Biochemist: The target is YvqF, a cell wall-active antibiotic response protein from Natranaerovirga, possibly just one domain of it.

Target sequence: MSLKKKGIAFIALSGAGFLIYKVTGKVNKLKNEYEKCFTFTGKEIRYDQEIFNSESVAAAFSAVEIDFTGAELEEDVNILDLYCEFSAISIKVPEDWNIILEGKNKKSAIQNKAINENDYEDGPKLIIKYDIRFSALEIKN

Starting nanobody: QVQLVESGGGLVQVGGSLRLSCVVSGSTSWRYFAGWYRQAPGKRREMVADILSEDGLQYAGSVKGRFTISRDNAKKTSYLQMNNVKPEDTGVYYCRLFLKGMYWGQGTQVTVSS

Co-folded model of the target and the binder:
Amino acid sequence: MSLKKKGIAFIALSGAGFLIYKVTGKVNKLKNEYEKCFTFTGKEIRYDQEIFNSESVAAAFSAVEIDFTGAELEEDVNILDLYCEFSAISIKVPEDWNIILEGKNKKSAIQNKAINENDYEDGPKLIIKYDIRFSALEIKN
Amino acid sequence: QVQLVESGGGLVQVGGSLRLSCVVSGSTSWRYFAGWYRQAPGKRREMVADILSEDGLQYAGSVKGRFTISRDNAKKTSYLQMNNVKPEDTGVYYCRLFLKGMYWGQGTQVTVSS
């Protein structure tokens, strides 16, 4: 099942000039508050033997895939600050990471399918701080 | 540019108390306030206390019950209250700020002597 299809299906239609104005203002606000901001697009962020230094990501009317399987971590606690509106987000994480989800959900689906094979808390932590609205969020291995 | 300046470090006797401060400057926006990390000589930098969300505080097991993290958003300042300090608390203390991305201060030395 593709989250990109669900994200596209959730994108609301608007022909009104007032709605365009409000969306433009929203996008500008998100660009000021989040390091990466995706709008009306499909995107994949892959960390292939790259250091993840905690980041903020906003998505609006988008489908975004974030792949951490090749990521390197220099700290014990790492943060992904995530804003989603009318979007679908899929996050792939290594099995040895401890995933902590916390945040706000407004009429959105959140599925954590990640399996941590460590029975002990030895692996690094990824805290996904989310504010999701009319969106879908999936975390998997 | 965003800068974090730690202060309040120094020499403290075992069992004593110390309050560290971290002042944020150069910020044009603020969404989340970060925590405190420390590094002893020859060891990895470790989390001491972190403010993870509006409701989420996290402490290292070795400092739980002795240290308290807090913040004053109006002053853009984070505090680490260190009580009943032990020799193993000696190290360089860094504040960490999450603001669109992650920022670190330059550190302040805490030395616990008997």
């Amino acid at each position: 099942m593709s989250l990109k299809k669900k994200g596209i299906a959730f994108i609301a239609l608007s022909g009104a000039g007032f709605l365009i104005y409000k969306v433009t203002g929203k996008v500008n606000k998100l660009k000021n508050e989040y390091e990466k901001c995706f709008t009306f697009t499909g995107k994949e962020i892959r960390y292939d033997q790259e250091i993840f230094n905690s980041e903020s990501v906003a998505a609006a009317f988008s489908a975004v895939e974030i792949d951490f399987t090749g990521a390197e971590l220099e700290e014990d606690v790492n943060i992904l600050d995530l804003y989603c509106e009318f979007s679908a987000i899929s996050i792939k994480v290594p099995e040895d990471w401890n995933i902590i989800l916390e945040g706000k959900n407004k009429k959105s689906a959140i599925q954590n399918k990640a399996i941590n094979e460590n029975d002990y808390e030895d692996g690094p932590k990824l805290i996904i701080k989310y504010d999701i609205r009319f969106s879908a969020l999936e975390i998997k291995n | 540019q965003v800068q974090l300046v730690e202060s309040g470090g120094g020499l403290v006797q075992v069992g004593g108390s110390l309050r560290l401060s971290c002042v944020v400057s150069g910020s044009t926006s603020w969404r989340y306030f970060a925590g405190w990390y420390r590094q002893a000589p020859g060891k990895r930098r470790e989390m001491v206390a972190d403010i993870l969300s509006e409701d989420g505080l996290q402490y290292a097991g070795s400092v739980k019950g002795r240290f308290t993290i807090s913040r004053d958003n109006a002053k853009k300042t984070s505090y680490l209250q260190m009580n009943n300090v032990k020799p193993e608390d000696t190290g360089v203390y860094y504040c960490r700020l999450f603001l669109k991305g992650m920022y670190w201060g330059q550190g302040t030395q805490v030395t616990v002597s008997s």

Where is the site?

Structural biologist: Mostly on target strands, with acidic Asp81 and Glu102 near hydrophobic Ile79 and Ile127. Numbering is sequential along each chain. All structures and binding effects here are computed, not measured.

Biochemist: What does S53Y do?

Structural biologist: Ser53, in the binder's CDR2, hydrogen-bonds to target Glu102. The candidate is level by the score, so the start remains the incumbent. Tyrosine packs against target Lys104, perhaps offsetting the lost bond.

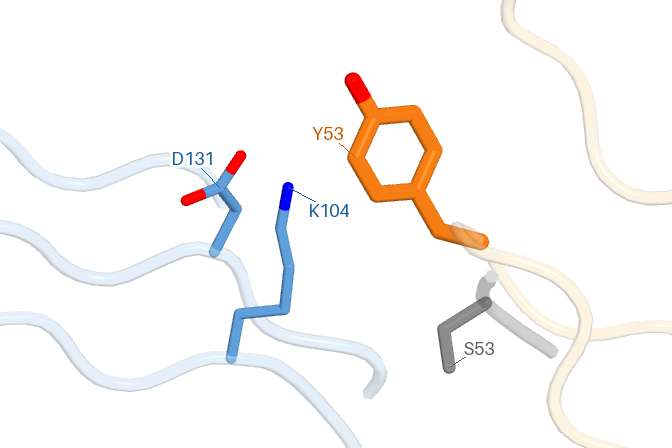
S53Y near target Lys104 and Asp131, with the old side chain gray, the new orange and the target blue. Each close-up shows one of several predicted models, with close polar atoms joined by dashes; the text follows the consensus of the predictions, so the two can differ.

Biochemist: And L52R/R96E?

Structural biologist: Binder Leu52 rests on target Ile127, and Arg96 in CDR3 hydrogen-bonds to target Val77's backbone. This is far inferior by the score, with no reliable pose. Charging a hydrophobic contact or removing a hydrogen-bond donor could each be responsible.

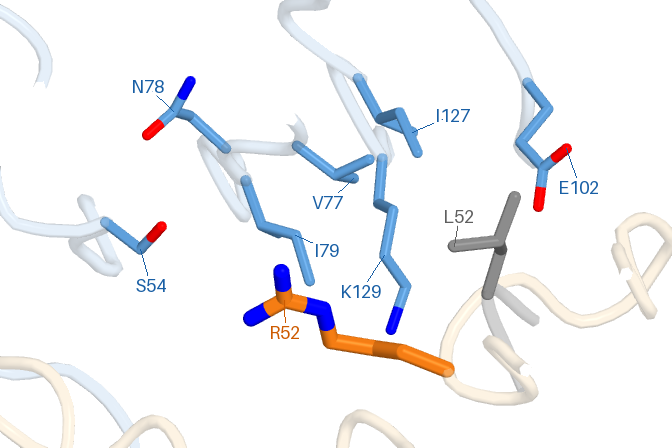
L52R near target Ile79, Glu102 and Ile127.

Biochemist: Y32V/S53G/F98V/K100N?

Structural biologist: Binder Tyr32 touches target Lys129, Ser53 bonds to target Glu102, Phe98 covers target Ser54 to Ser56, Ile79 and Asp81, and Lys100 lies along target Asn32 to Tyr34. Affinity is expected to fall sharply, and placement becomes uncertain. Shrinking them all probably removes too much contact.

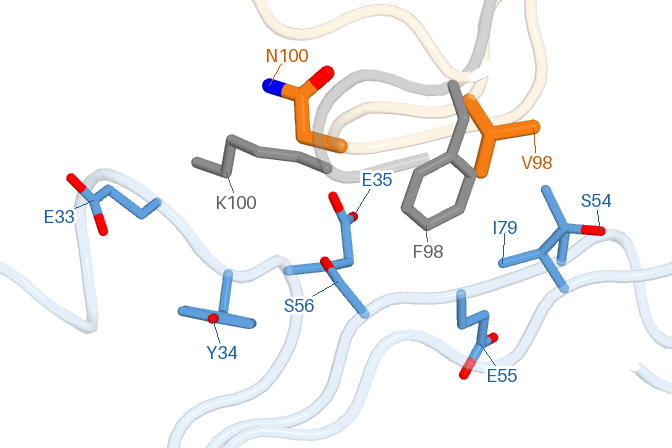
K100N and F98V near target Tyr34, Ser56 and Ile79.

Biochemist: L52M alone?

Structural biologist: It replaces the leucine against target Ile127. The candidate is inferior by the score and docks without confidence. Methionine is also hydrophobic, so leucine's branched shape may matter.

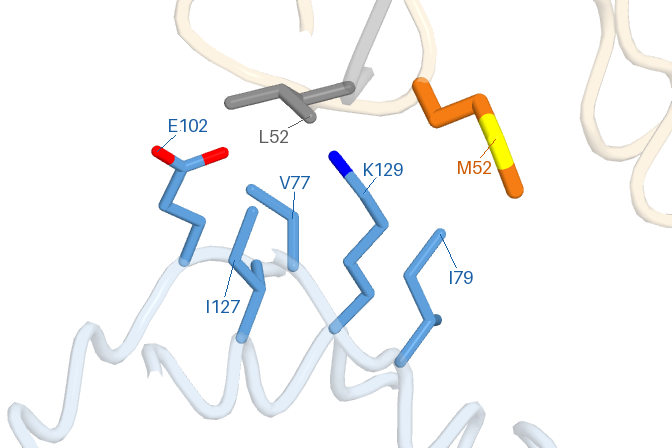
L52M near target Ile79 and Ile127.

Biochemist: What about G101Y?

Structural biologist: Binder Gly101 only grazes target Ser54. The edit is expected to enhance affinity, giving a new incumbent. Tyrosine packs on target Glu35, plausibly filling unused space. Framework Arg45 and Met47 gain backbone hydrogen bonds around target Asp76, though Arg45 loses its salt bridge to target Glu75.

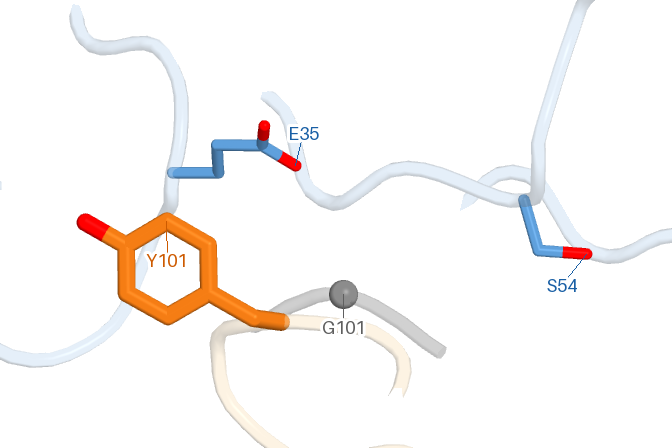
G101Y near target Glu35 and Ser54.

Biochemist: I51D/S53L/L99A/K100Y?

Structural biologist: Binder Ile51, Ser53 and Leu99 now make little or no contact, while Lys100 runs along target Lys31 to Glu35. By the score it is far inferior, and no convincing pose emerges. Losing a positive charge beside glutamates may hurt, as may charging position 51.

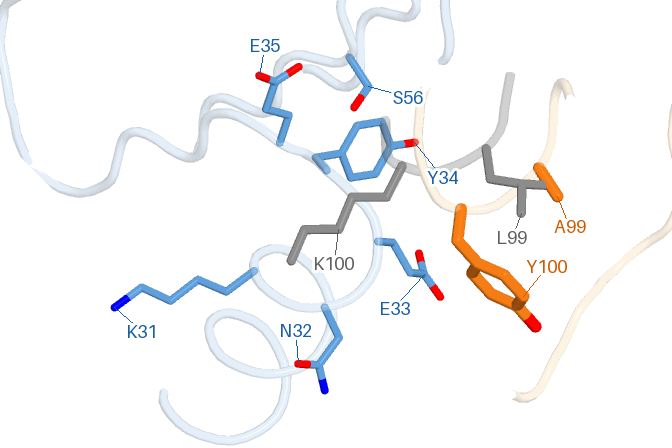
K100Y and L99A near target Glu33, Glu35 and Ser56.

Biochemist: R31D/E54S?

Structural biologist: Binder Arg31, in CDR1, has no lasting contact by now, and binder Glu54 sits near the like-charged target Glu102. The pair is superior by the score and carries forward. Asp31 forms a salt bridge with target Lys129, and the new serine hydrogen-bonds to target Glu102, so better charge matching probably helps. The pose shifts, settling binder Phe33 onto target Ile79, Ile127 and Lys129.

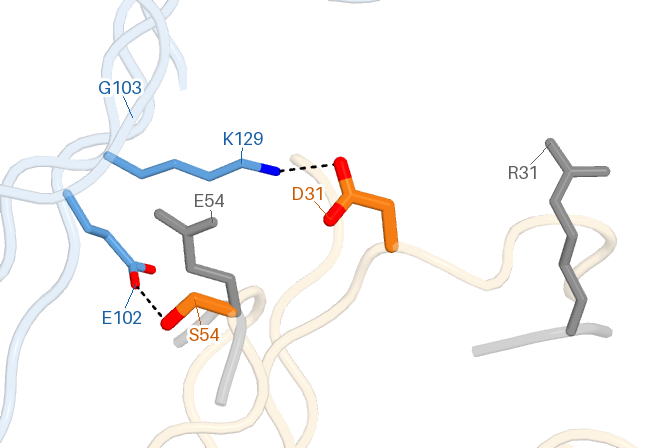
E54S and R31D near target Glu102 and Lys129.

Biochemist: Q58L/K100R?

Structural biologist: Binder Gln58 hydrogen-bonds to target Lys125, and Lys100 pairs with target Asp81. These edits are expected to enhance affinity and join the incumbent. Leu58 packs on target Ile100. Arg100 bridges target Glu33 and Asp81 and hydrogen-bonds to target Tyr34, as its broad guanidinium group allows. Either edit could explain the gain.

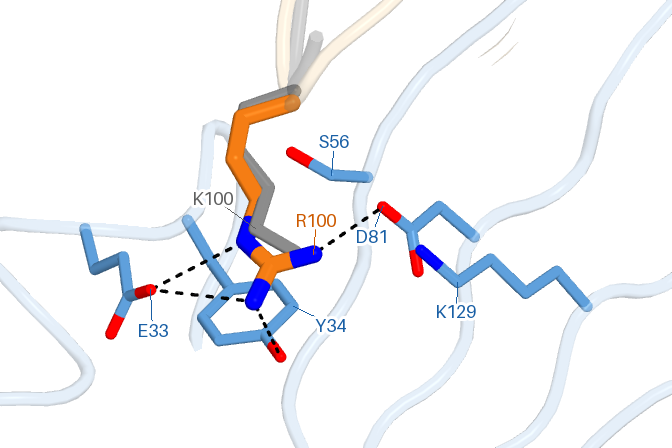
K100R near target Glu33, Tyr34 and Asp81.

Biochemist: F33L/S53K/S54F/R100I?

Structural biologist: Binder Phe33 covers target Ile79 and Ile127, both serines bond to target Glu102, and Arg100 holds its salt bridges. A large reduction in affinity is expected. The nanobody sits differently, with Lys53 at target Glu33 and Phe54 around target Leu30, probably because its polar anchors are gone.

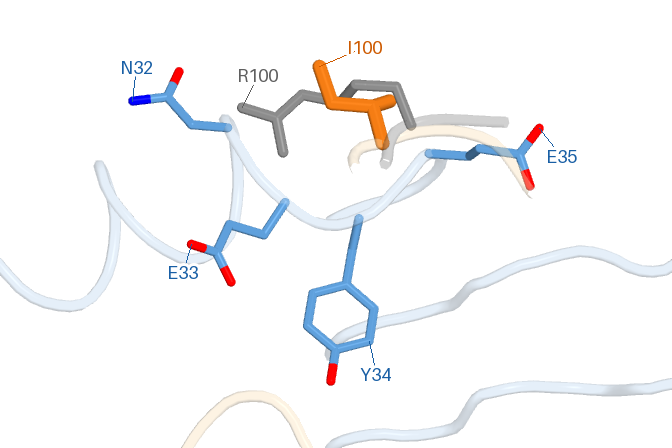
R100I near target Asn32 and Glu35.

Biochemist: F33Y/S54A/R96G/F98Y?

Structural biologist: Both binder phenylalanines touch target Ile79, while Ser54 and Arg96 hydrogen-bond to target Glu102 and Val77 respectively. The result is far inferior by the score, without a dependable pose. Lost hydrogen bonds or hydroxyls forced against a hydrophobic surface could explain it.

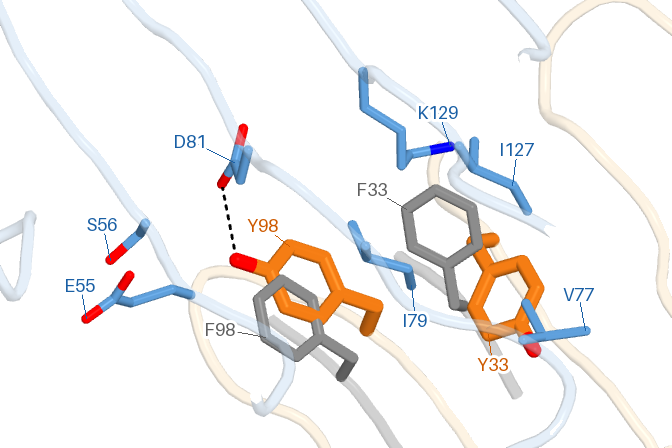
F98Y and F33Y near target Ile79, Asp81 and Ile127.

Biochemist: D31V/L58Y/R100Y/Y101Q?

Structural biologist: Binder Asp31 here just brushes target Lys129; Leu58, Arg100 and Tyr101 meet target Ile100, Asp81 and Glu35 respectively. This is expected to reduce affinity greatly. The pose shifts, taking positions 100 and 101 toward target Arg133. Tyr58 packs more widely, but apparently cannot make up for the lost CDR3 contacts.

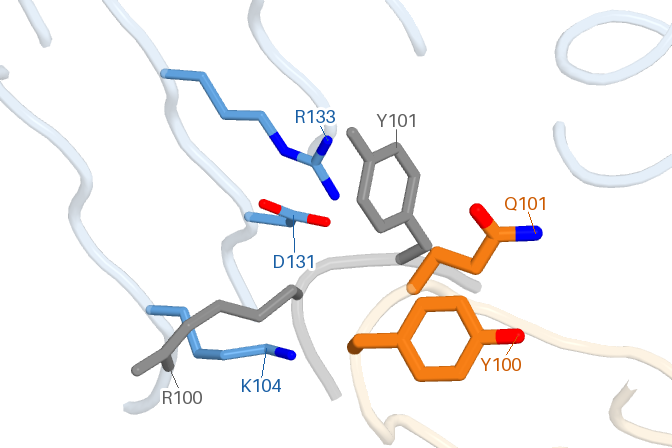
R100Y and Y101Q near target Asp131 and Arg133.

Biochemist: L57T?

Structural biologist: Binder Leu57 has no persistent target contact. Expected affinity is essentially unchanged, and the incumbent stays. Threonine also makes none, which may explain the tolerance.

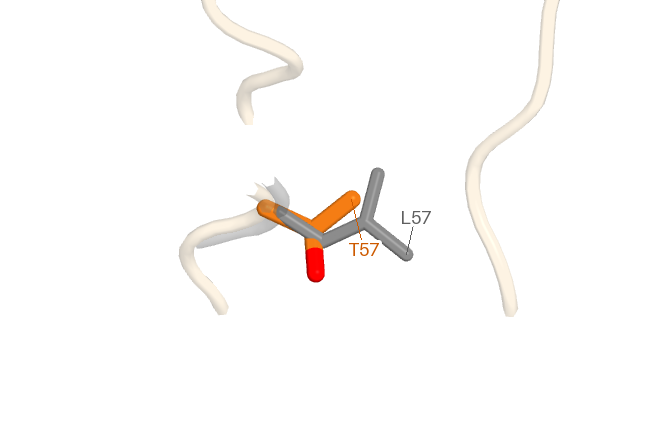
L57T, with no target residue close enough to draw.

Biochemist: W30N?

Structural biologist: Binder Trp30 likewise lacks a steady target contact. The candidate is far inferior by the score and cannot be placed confidently. Contacts do not explain this; tryptophan may support CDR1's shape.

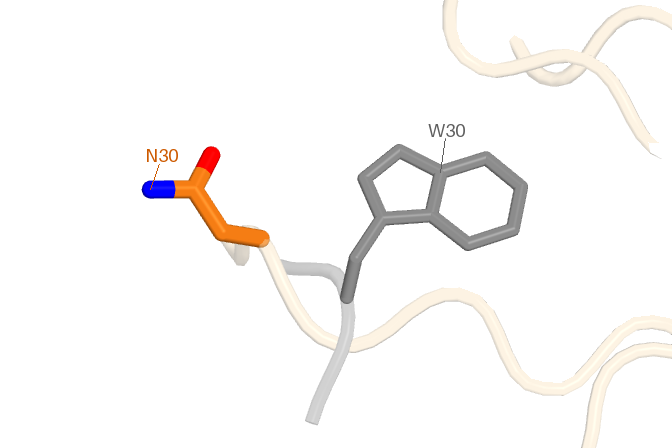
W30N, with no target residue within drawing range.

Biochemist: F33I/G56E/L99F/M102L?

Structural biologist: Binder Phe33 touches target Ile79, Glu102, Ile127 and Lys129; Gly56, Leu99 and Met102 contribute little contact. Superior by the score, this becomes the incumbent. Ile33 keeps only target Ile79, Leu102 packs on target Ser54, and Glu56 and Phe99 merely skim the surface. The contacts offer no clear explanation, and no single edit can be credited.

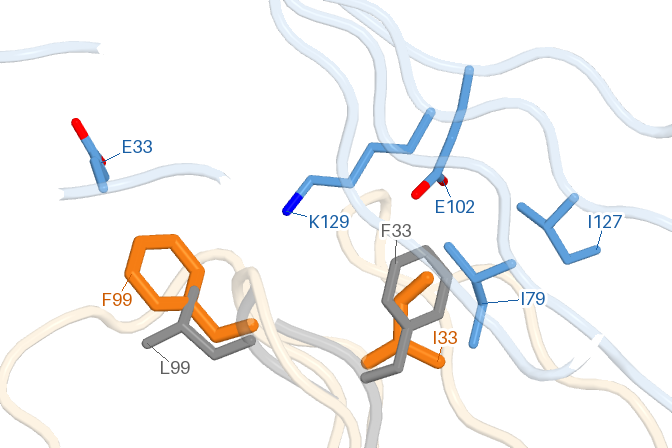
F33I and L99F near target Glu33, Ile79 and Lys129.

Biochemist: L52S/F99G?

Structural biologist: Binder Leu52 packs on target Glu102 and Ile127, while Phe99 grazes target Glu33 and Lys129. Expect a steep reduction in affinity. The pose changes and both replacements make scant contact. Serine probably cannot cover target Ile127, and glycine may loosen CDR3.

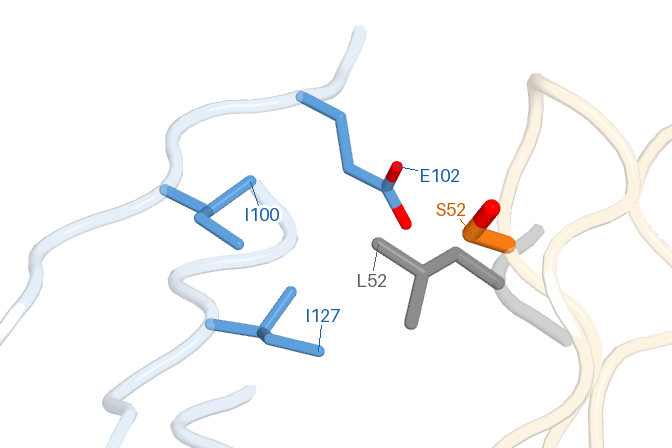
L52S near target Ile100, Glu102 and Ile127.

Biochemist: Y101Q/L102W?

Structural biologist: Binder Tyr101 lies on target Glu35, and Leu102 on target Ser54. The pair is inferior by the score. Trp102 reaches target Asn53 and Ile79, but Gln101 finds no partner, and binder Arg96 and Trp104 lose their contacts. Those losses probably outweigh the additions.

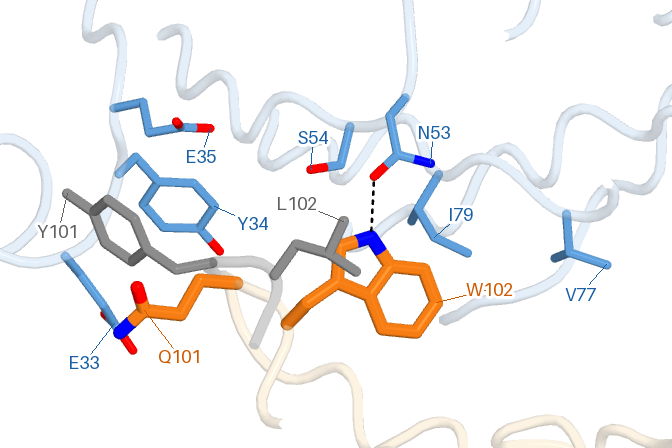
L102W and Y101Q near target Glu35, Asn53 and Ile79.

Biochemist: D31E/S53W?

Structural biologist: Binder Asp31 pairs with target Lys129, and Ser53 bonds to target Glu102 through side chain and backbone. The edits are expected to reduce affinity substantially. Glu31 switches to target Lys104, Trp53 packs broadly but keeps only the backbone bond, and binder Arg100 loses its bridge to target Glu33. Extra packing seems a poor trade for those polar contacts.

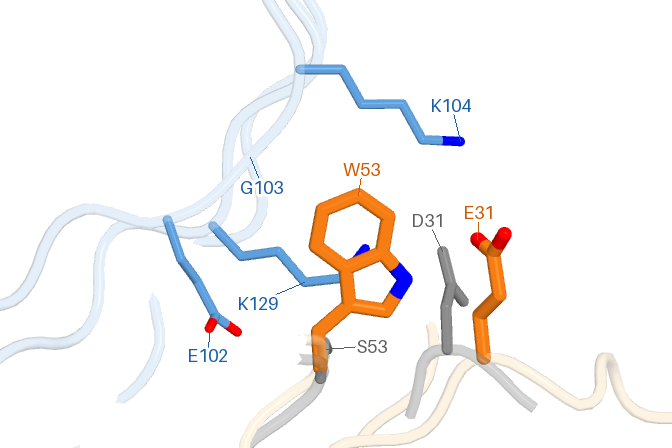
S53W and D31E near target Glu102, Lys104 and Lys129.

Biochemist: Which design is best overall?

Structural biologist: The one combining G101Y, R31D/E54S, Q58L/K100R and F33I/G56E/L99F/M102L. It is far superior to the start by the score, with a confidently predicted interface.

Final nanobody: QVQLVESGGGLVQVGGSLRLSCVVSGSTSWDYIAGWYRQAPGKRREMVADILSSDELLYAGSVKGRFTISRDNAKKTSYLQMNNVKPEDTGVYYCRLFFRYLYWGQGTQVTVSS

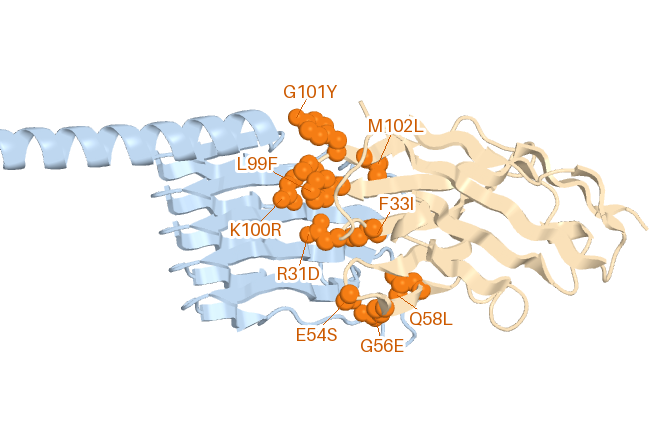
The final complex, target pale blue and binder pale orange, with side chains that differ from the start as orange spheres.

Biochemist: So what does this target want?

Structural biologist: The predictions favor matched polar groups around a hydrophobic patch. On the binder, that means Arg100 for target Glu33 and Asp81, Asp31 for target Lys129, small hydroxyls at 53 and 54 for target Glu102, and Arg96 for target Val77's backbone. Binder Ile33 and Phe98 cover target Ile79, Leu52 covers target Ile127, Leu58 covers target Ile100, and Tyr101 supplies a ring against target Glu35.

They disfavor replacing binder Leu52 or Trp30 and, less certainly because those edits come in groups, an acid at 54 or a neutral residue at 100. A new contact is seldom worth displacing an established anchor.